Q: The target is GrlR, a negative regulator of type III secretion from Bradyrhizobium erythrophlei: MLRNGSYSAWFRTRHQEGTGVMQGEGTGVIELNDGKVAGGDTGLAYTGSYVVDGDKFTAFIATERHTPGQPSVFGIGIDDVNLTLTGKSTPTTASCTGTAKQAPGLAFEATLVRIANQPRALPSAPTRPRSPAAVIINPSQIARDARSKK

The starting design is a 73-residue minibinder: QKLSIEEQVKRFLRAFRKNSYRIIKKRIEEENPDLDDEEIEEKAEEELEEYEEENLPEFVEEVKEIFEEQQKQ

Predicted starting complex, target first:
């Protein structure tokens, strides 16, 4: 069953015609909270909704570019899309597939894992006086974190 | 031109580590404003390692099954 929380997503697109050649690949962070989706990557923001039925779910995701950079997984100039996705989940993972209205020749696939270092995963997370229950990662933060290894 | 199951798992894990480290580091920075960058990074790496040791084998098995099922399609 799909749970609230933060998820690491690995996603990719492939052409539906021919041999299914991969068009693009990307990763992002997704926050799920009671039927609402928020998230993003280094170039795009995600918003939307989902509905759960047991271990299955349907999601509707809109994307919007927030930062110039690499093309989206849908190709050059295709940044603002509406995805319709269906998938399955366990308590810790999810997978989904679907299509974007603005890129009708591409199939979208995503594989997600829940990041269990949420506020209750470690003692330090729930001690914030005014912190929200969930953490939303700004994609621009990843460049700073990756650089500061030591 | 399909990725092998092993390659798909590798890419999934790369994404997982990168995203998890970023989330952990951000939380540690917010909780420990007095620590310098080296100390924050060390704590973030330690937490990620503990999380992986506890959870990664199970995640990998579930994800392998997902990729294998998709490949049969």
């Amino acid at each position: 069953m799909l749970r609230n929380g933060s998820y690491s997503a690995w996603f990719r697109t492939r052409h539906q015609e021919g041999t299914g050649v991969m068009q693009g690949e990307g990763t992002g962070v997704i926050e799920l909270n009671d039927g609402k989706v928020a998230g993003g990557d280094t170039g795009l923001a995600y918003t939307g909704s989902y509905v759960v039925d047991g271990d299955k779910f349907t999601a509707f995701i809109a994307t919007e570019r927030h930062t110039p950079g690499q093309p989206s997984v849908f190709g050059i100039g295709i940044d603002d899309v509406n995805l319709t996705l269906t998938g399955k989940s366990t308590p810790t993972t999810a997978s989904c597939t679907g299509t974007a209205k603005q890129a009708p020749g591409l199939a979208f696939e995503a594989t997600l894992v829940r990041i269990a270092n949420q506020p209750r995963a470690l003692p330090s997370a729930p001690t914030r006086p005014r912190s929200p229950a969930a953490v939303i990662i700004n994609p621009s933060q990843i460049a700073r974190d990756a650089r500061s290894k030591k | 031109q399909k990725l092998s199951i092993e390659e798909q798992v590798k890419r999934f894990l790369r994404a997982f580590r990168k995203n998890s480290y970023r989330i952990i580091k951000k939380r540690i920075e917010e909780e420990n404003p007095d620590l310098d960058d080296e100390e924050i990074e060390e704590k973030a790496e330690e937490e990620l390692e503990e999380y992986e040791e506890e959870n990664l084998p199970e995640f990998v098995e579930e994800v392998k099954e997902i990729f294998e099922e998709q490949q049969k399609q």

How does it sit?

A: All structures here are computed, so every effect on binding is a prediction rather than a measurement. The binder lays two helices across the target's strands. Its F12, F16, F59, V63 and F67 cover a patch formed by target W10, T111 and V113. Around them, binder N19 hydrogen-bonds to target S8, T27 and the G28 backbone, and binder Y51 to the backbone of target R114 and A116.

Q: Would R11E+E62Y be a gain or a loss for binding?

A: A large predicted loss, and the starting design remains the current lead. Binder R11 forms a salt bridge with target E25, and binder E62 hydrogen-bonds to target T90, T92 and T93. The mutant has no reliable docked position. Glutamate may repel E25 and tyrosine may fit poorly among the threonines, but their effects cannot be separated.

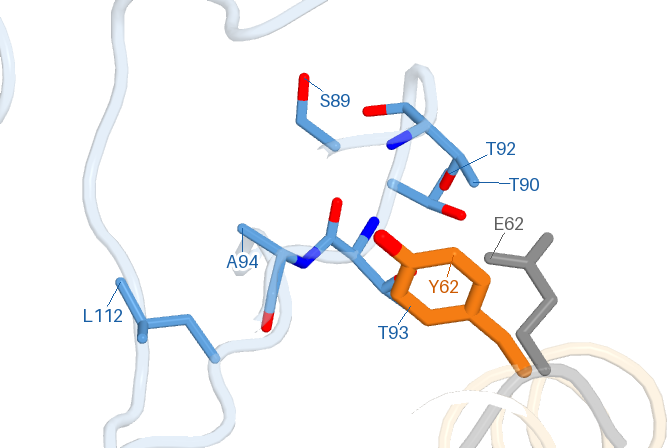
Binder E62Y, laid onto the earlier pose near target T90, T92 and T93, with the old side chain gray, the new one orange and target residues blue. Dashes in these pictures mark polar contacts in a single prediction; the text counts only contacts that most of the models share.

Q: Does Q8G+N19H+E30Q make a better or a worse binder?

A: A much worse one, by prediction. On the first helix, glycine gives up most of binder Q8's packing on target W10. Binder H19 keeps the hydrogen bond to target S8 but loses those to T27 and G28, and the binder shifts. Its position 30 has no lasting contact either way. Lost packing and lost bonds could both contribute.

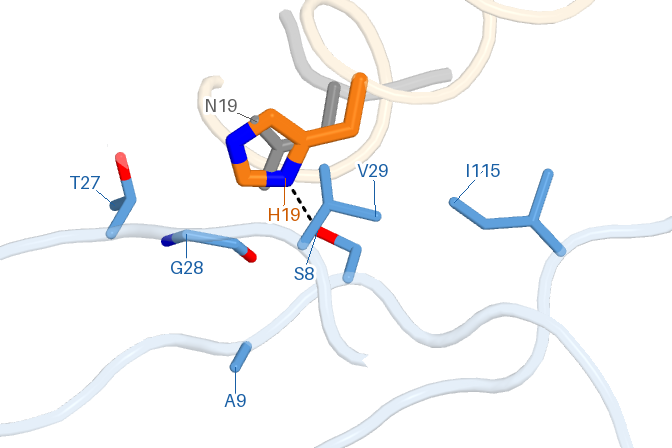
Binder N19H beside target S8, T27, G28 and V29.

Q: What happens to affinity with K10E+R17Y?

A: Predicted affinity rises, and this mutant becomes the current lead. Neither original residue holds a target contact, and binder E10 makes none, but binder Y17 packs against target P139, I142 and A143. An aromatic ring plausibly suits that nonpolar surface better than arginine. The pose also adjusts, pairing binder E45 with target R147, so the ring may not explain everything.

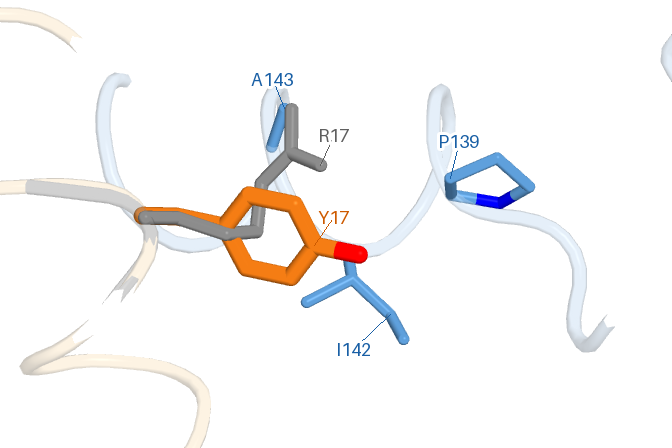
Binder R17Y by target P139, I142 and A143, with the old binder laid onto the new pose.

Q: Is I28V+F59Y a neutral change?

A: No, it is predicted to be strongly detrimental. Binder I28 only grazes target L122, and valine loses that touch. On the second helix, binder Y59 keeps the phenylalanine's packing on target V113, reaches T92 and hydrogen-bonds to the R114 backbone. But the binder moves, separating its Y17 from target P139 and I142 and its E45 from target R147. The new bond may cost the fit elsewhere.

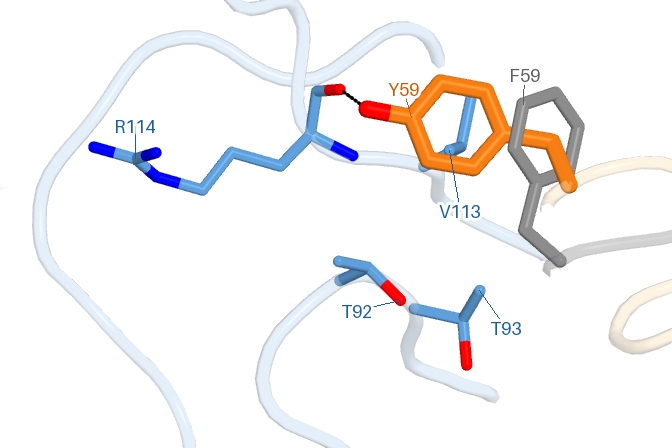
Binder F59Y near target T92, V113 and R114.

Q: Would F12I+R22I+F67Y be a gain or a loss?

A: A predicted loss. Binder F12 spans target W10, T111, L112 and V113, while isoleucine reaches only W10 and T111. Binder Y67 trades packing on W10 and T111 for hydrogen bonds to target R12 and T111, and binder position 22 loses a faint contact with target V29. Thinner coverage of the central patch is a likely cause.

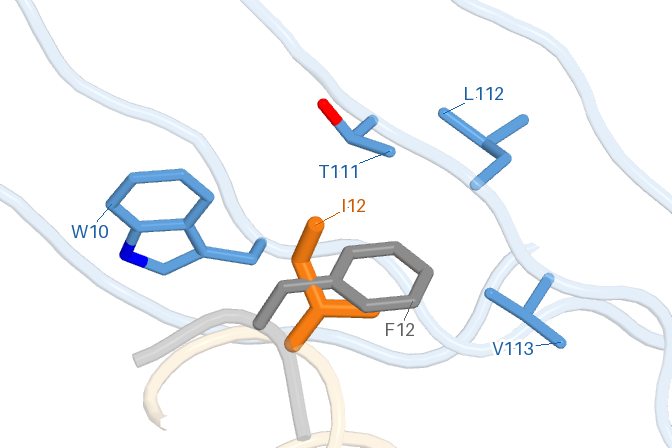
Binder F12I over target W10, T111, L112 and V113.

Q: Is the binder better or worse with F12Y+E54D?

A: Far worse in the prediction, with no dependable pose. Tyrosine adds a hydroxyl to binder F12's ring in the central patch, where burying a polar group could be costly. Aspartate shortens binder E54, which forms a salt bridge with target R120. Either could be responsible.

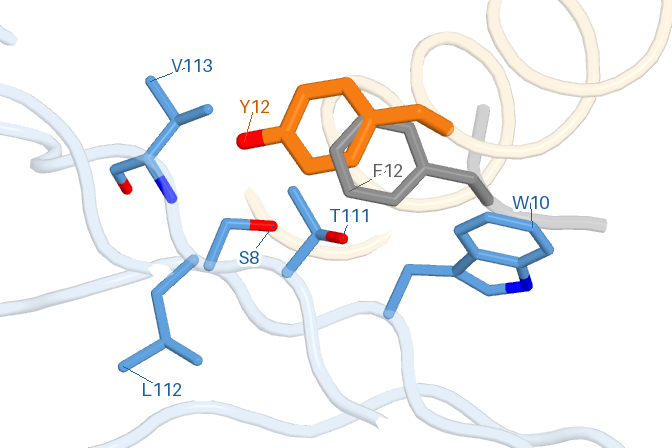
Binder F12Y near target S8, W10, T111 and V113.

Q: How does affinity respond to Y17F+E53Y?

A: Predicted affinity falls sharply. Binder F17 packs on target I137 instead of the tyrosine's P139, I142 and A143, while binder position 53 stays off the target. The pose shifts, and binder E45 and Y51 lose their links to target R147 and the R114 backbone. These contacts do not reveal which substitution causes the movement.

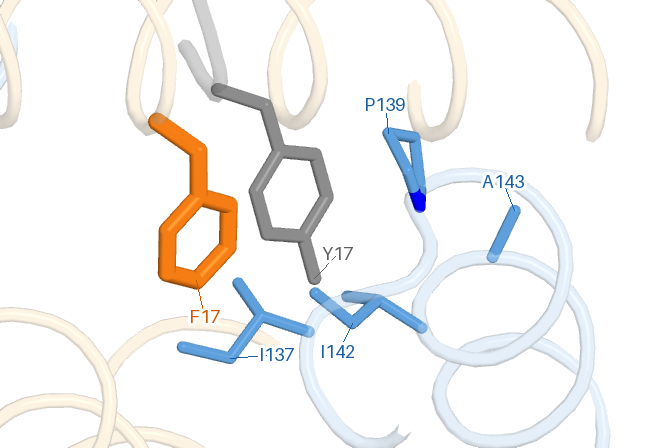
Binder Y17F with target I137, P139, I142 and A143.

Q: Is I24Y+E42K+E45Q neutral for binding?

A: No, it is predicted to be beneficial, and it becomes the current lead. Binder I24 has no stable contact in the preceding design, whereas Y24 hydrogen-bonds to the backbone of target I115. Binder F16, I23 and Y51 also settle against I115. That tighter fit may outweigh losing binder E45's salt bridge to target R147 and binder Y17's packing on target P139 and I142. Binder position 42 stays out of contact.

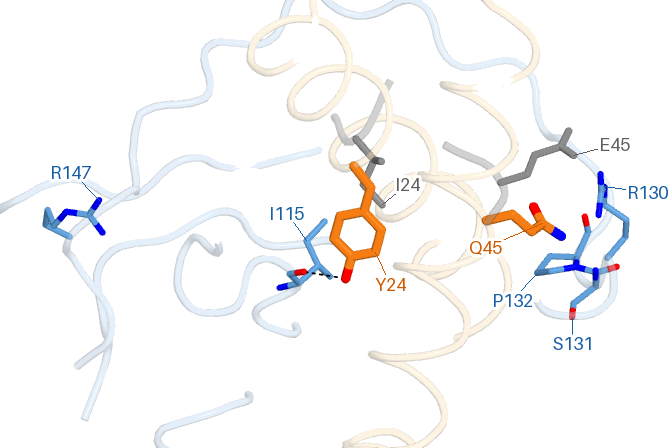
Binder I24Y and E45Q with target I115 and R147.

Q: Gain or loss for R11M+N19H?

A: A large loss is predicted. Binder M11 keeps arginine's packing on target W10 and E25 but cannot form the salt bridge. Binder H19 again lacks asparagine's bonds to target T27 and G28, and binder Y24 loses its bond to target I115. Both substitutions remove polar links that probably help position the first helix.

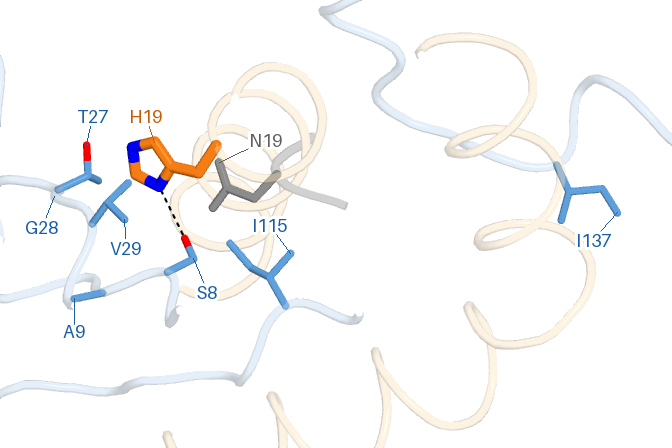
Binder N19H next to target S8, T27, G28 and V29.

Q: Does S20T+L48M give a better or a worse binder?

A: Neither; predicted binding stays comparable, and the current lead is unchanged. Threonine at binder position 20 packs on target I115 as serine does, so there seems to be room for the extra methyl. Neither leucine nor methionine at binder position 48 engages the target consistently.

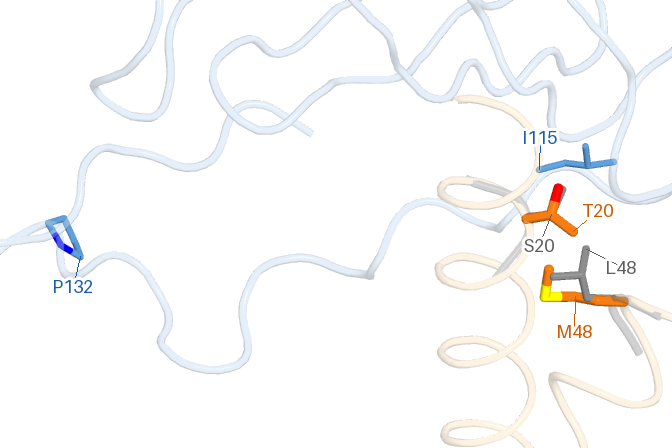
Binder S20T and L48M with target I115 and P132.

Q: What does R22F+R27A+Q45V do to affinity?

A: Predicted affinity holds steady, so these are not carried forward. Binder R22 just brushes target V29, whereas F22 packs on target V135 and I136. Alanine removes binder R27's marginal contact with target R120, and binder position 45 has no contact before or after. The pose shifts, but the added nonpolar packing brings no evident net benefit.

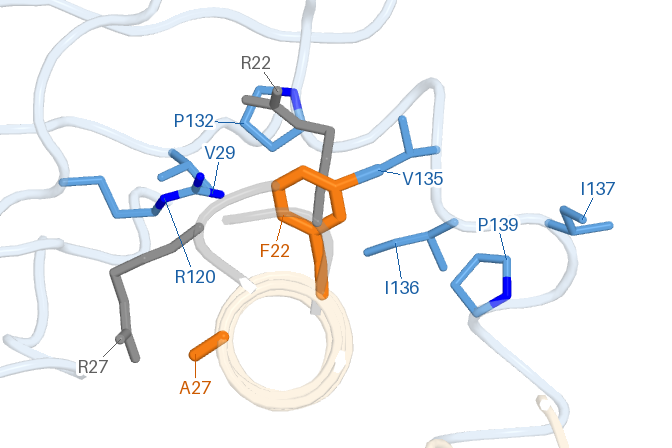
Binder R22F and R27A with target V29, R120, V135 and I136.

Q: Is Q1Y+F12Y+K18I neutral?

A: No, it is expected to be very detrimental. Binder Y12 hydrogen-bonds to the backbone of target S8 and V113 but leaves L112, and binder Y24 and Y51 lose their bonds to the target backbone. Binder positions 1 and 18 lose only faint contacts. With both F12Y mutants faring badly, the hydroxyl is a reasonable suspect: satisfying it may displace the binder.

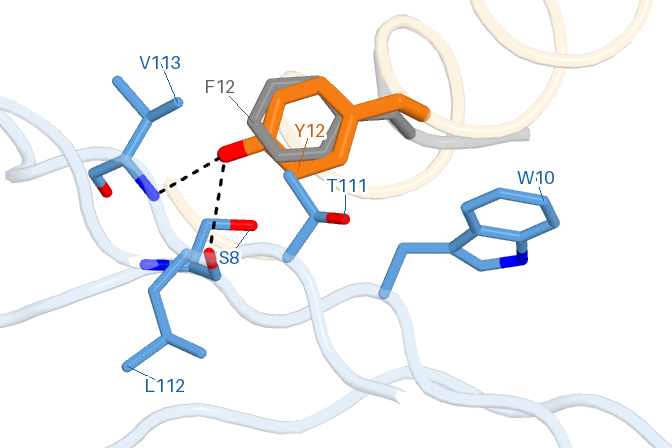
Binder F12Y among target S8, W10, T111, L112 and V113.

Q: Would F16H+I66Y be a gain or a loss?

A: A heavy predicted loss, leaving no trustworthy pose. Binder F16 rests on target V113 and I115, nonpolar partners that probably suit histidine poorly. Binder I66 packs on target S95, where tyrosine may be too bulky. Neither explanation is tested separately.

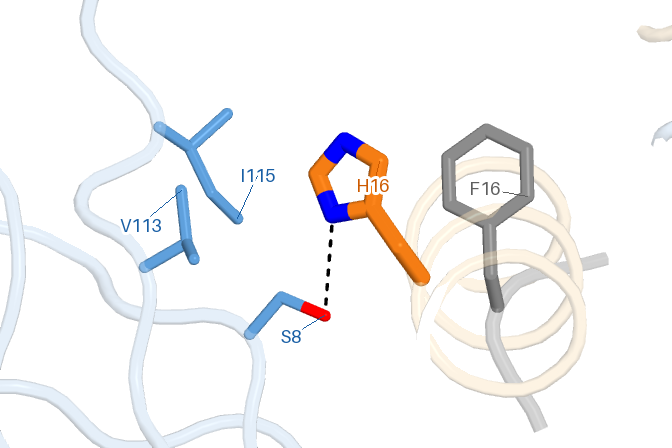
Binder F16H beside target S8, V113 and I115.

Q: Better or worse with S20T+F67H?

A: Much worse, as modelled. Binder T20 keeps serine's contact with target I115. Binder H67 still packs on target W10 and T111 and adds a hydrogen bond to T111, but the pose changes and binder F16 and Y24 lose their hold on I115. Since S20T is tolerated alongside L48M, the more polar ring at position 67 is the likelier cause.

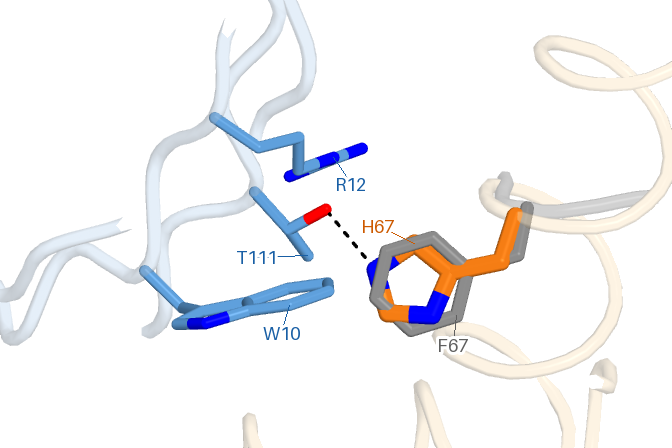
Binder F67H near target W10, R12 and T111, with the old binder laid onto the new pose.

Q: What happens to affinity with A15S+I23V+E49D?

A: Predicted affinity falls. Binder A15 bonds through its backbone to target S8; serine instead bonds to target T27 and packs on W10 and T27. Binder V23 retains isoleucine's partners, target V29 and I115, and binder position 49 touches nothing consistently. Binder Y51 slips off I115, suggesting a poorer fit, though no single cause stands out.

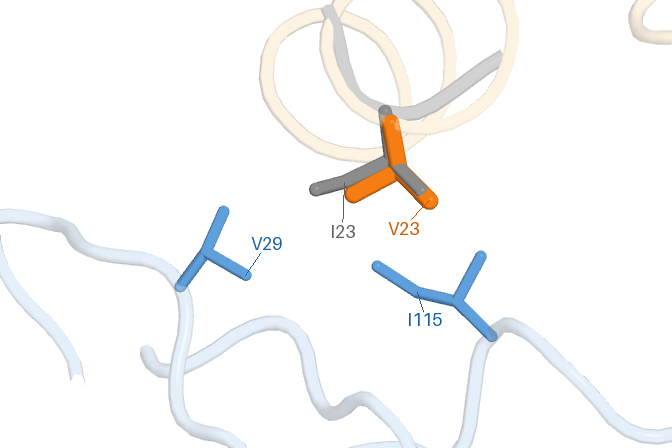
Binder I23V by target V29 and I115, with the old binder laid onto the new pose.

Q: Is N19H+E49D a neutral change?

A: No, the prediction is strongly detrimental. Binder position 49 remains out of contact. Binder H19 once more loses the bonds to target T27 and G28, and binder I23 leaves target V29, as in every N19H mutant. The repetition suggests that asparagine's compact amide, which can both donate and accept hydrogen bonds, fits here in a way histidine cannot.

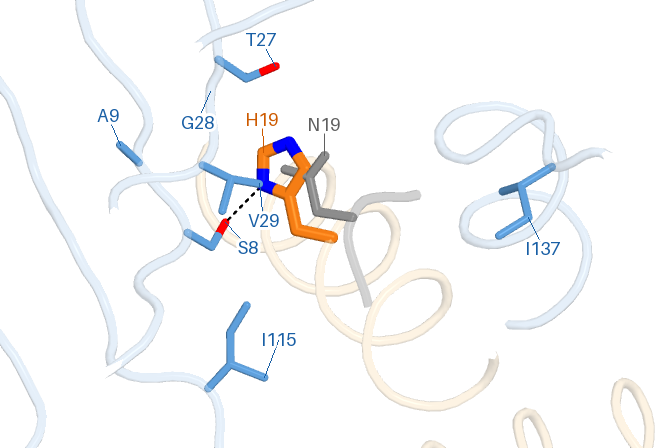
Binder N19H alongside target S8, T27, G28 and V29.

Q: Would S20A+E31D be a gain or a loss?

A: A predicted gain, making this the current lead. Binder A20 keeps serine's packing on target I115 without a hydroxyl. Binder D31 forms a salt bridge with target R120 that the longer glutamate does not. As the pose adjusts, binder R27 bonds to target S6 and the Q118 backbone and pairs with the target's own E31. This polar network may explain the gain, although either substitution could contribute.

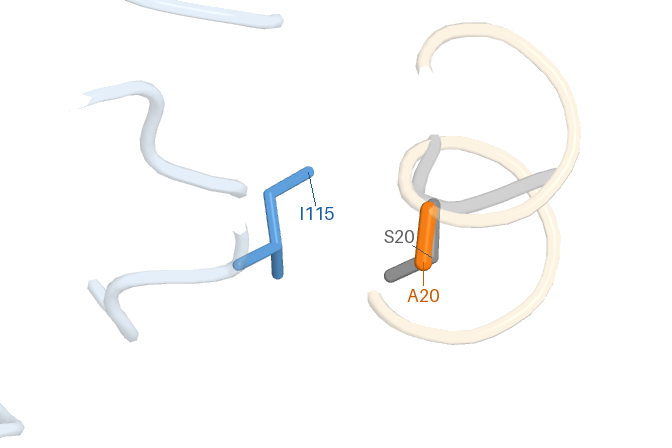
Binder S20A beside target I115, with the old binder laid onto the new pose.

Q: Which design is best overall?

A: The one carrying K10E+R17Y+S20A+I24Y+E31D+E42K+E45Q. Its modelled interface is confident, and it is predicted to bind far better than the start: QKLSIEEQVERFLRAFYKNAYRIYKKRIEEDNPDLDDEEIEKKAQEELEEYEEENLPEFVEEVKEIFEEQQKQ

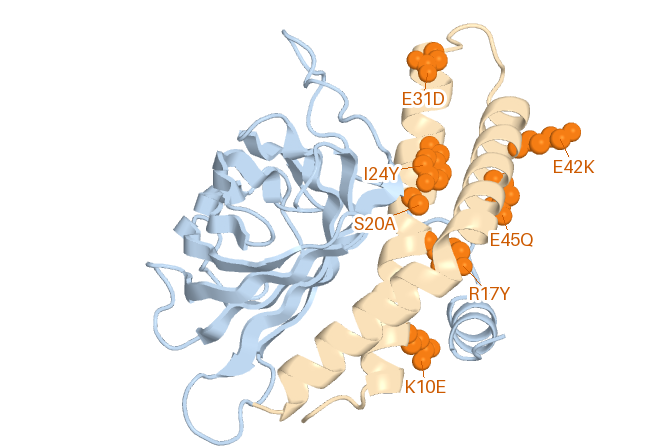
The final complex, with the target pale blue, the binder pale orange and side chains that differ from the start as orange spheres.

Q: What does this target want from a binder?

A: The predictions favor a nonpolar center, with phenylalanines at binder positions 12, 16, 59 and 67 covering target W10, T111, V113 and I115. Around it, they favor binder N19 bonding to target S8, T27 and G28, a small residue at binder position 20, and binder Y24 and Y51 reaching the backbone of target I115 and R114. At the edges, they favor binder Y17 on target I137 and I142, and complementary charges: binder R11 with target E25, binder R27 with target E31, and binder D31 with target R120.

They disfavor histidine at binder position 19, removing R11's charge, and smaller or more polar replacements for the central phenylalanines, even ones that add a hydrogen bond. Because the substitutions all come in combinations, these preferences are inferences, firmest where a pattern recurs.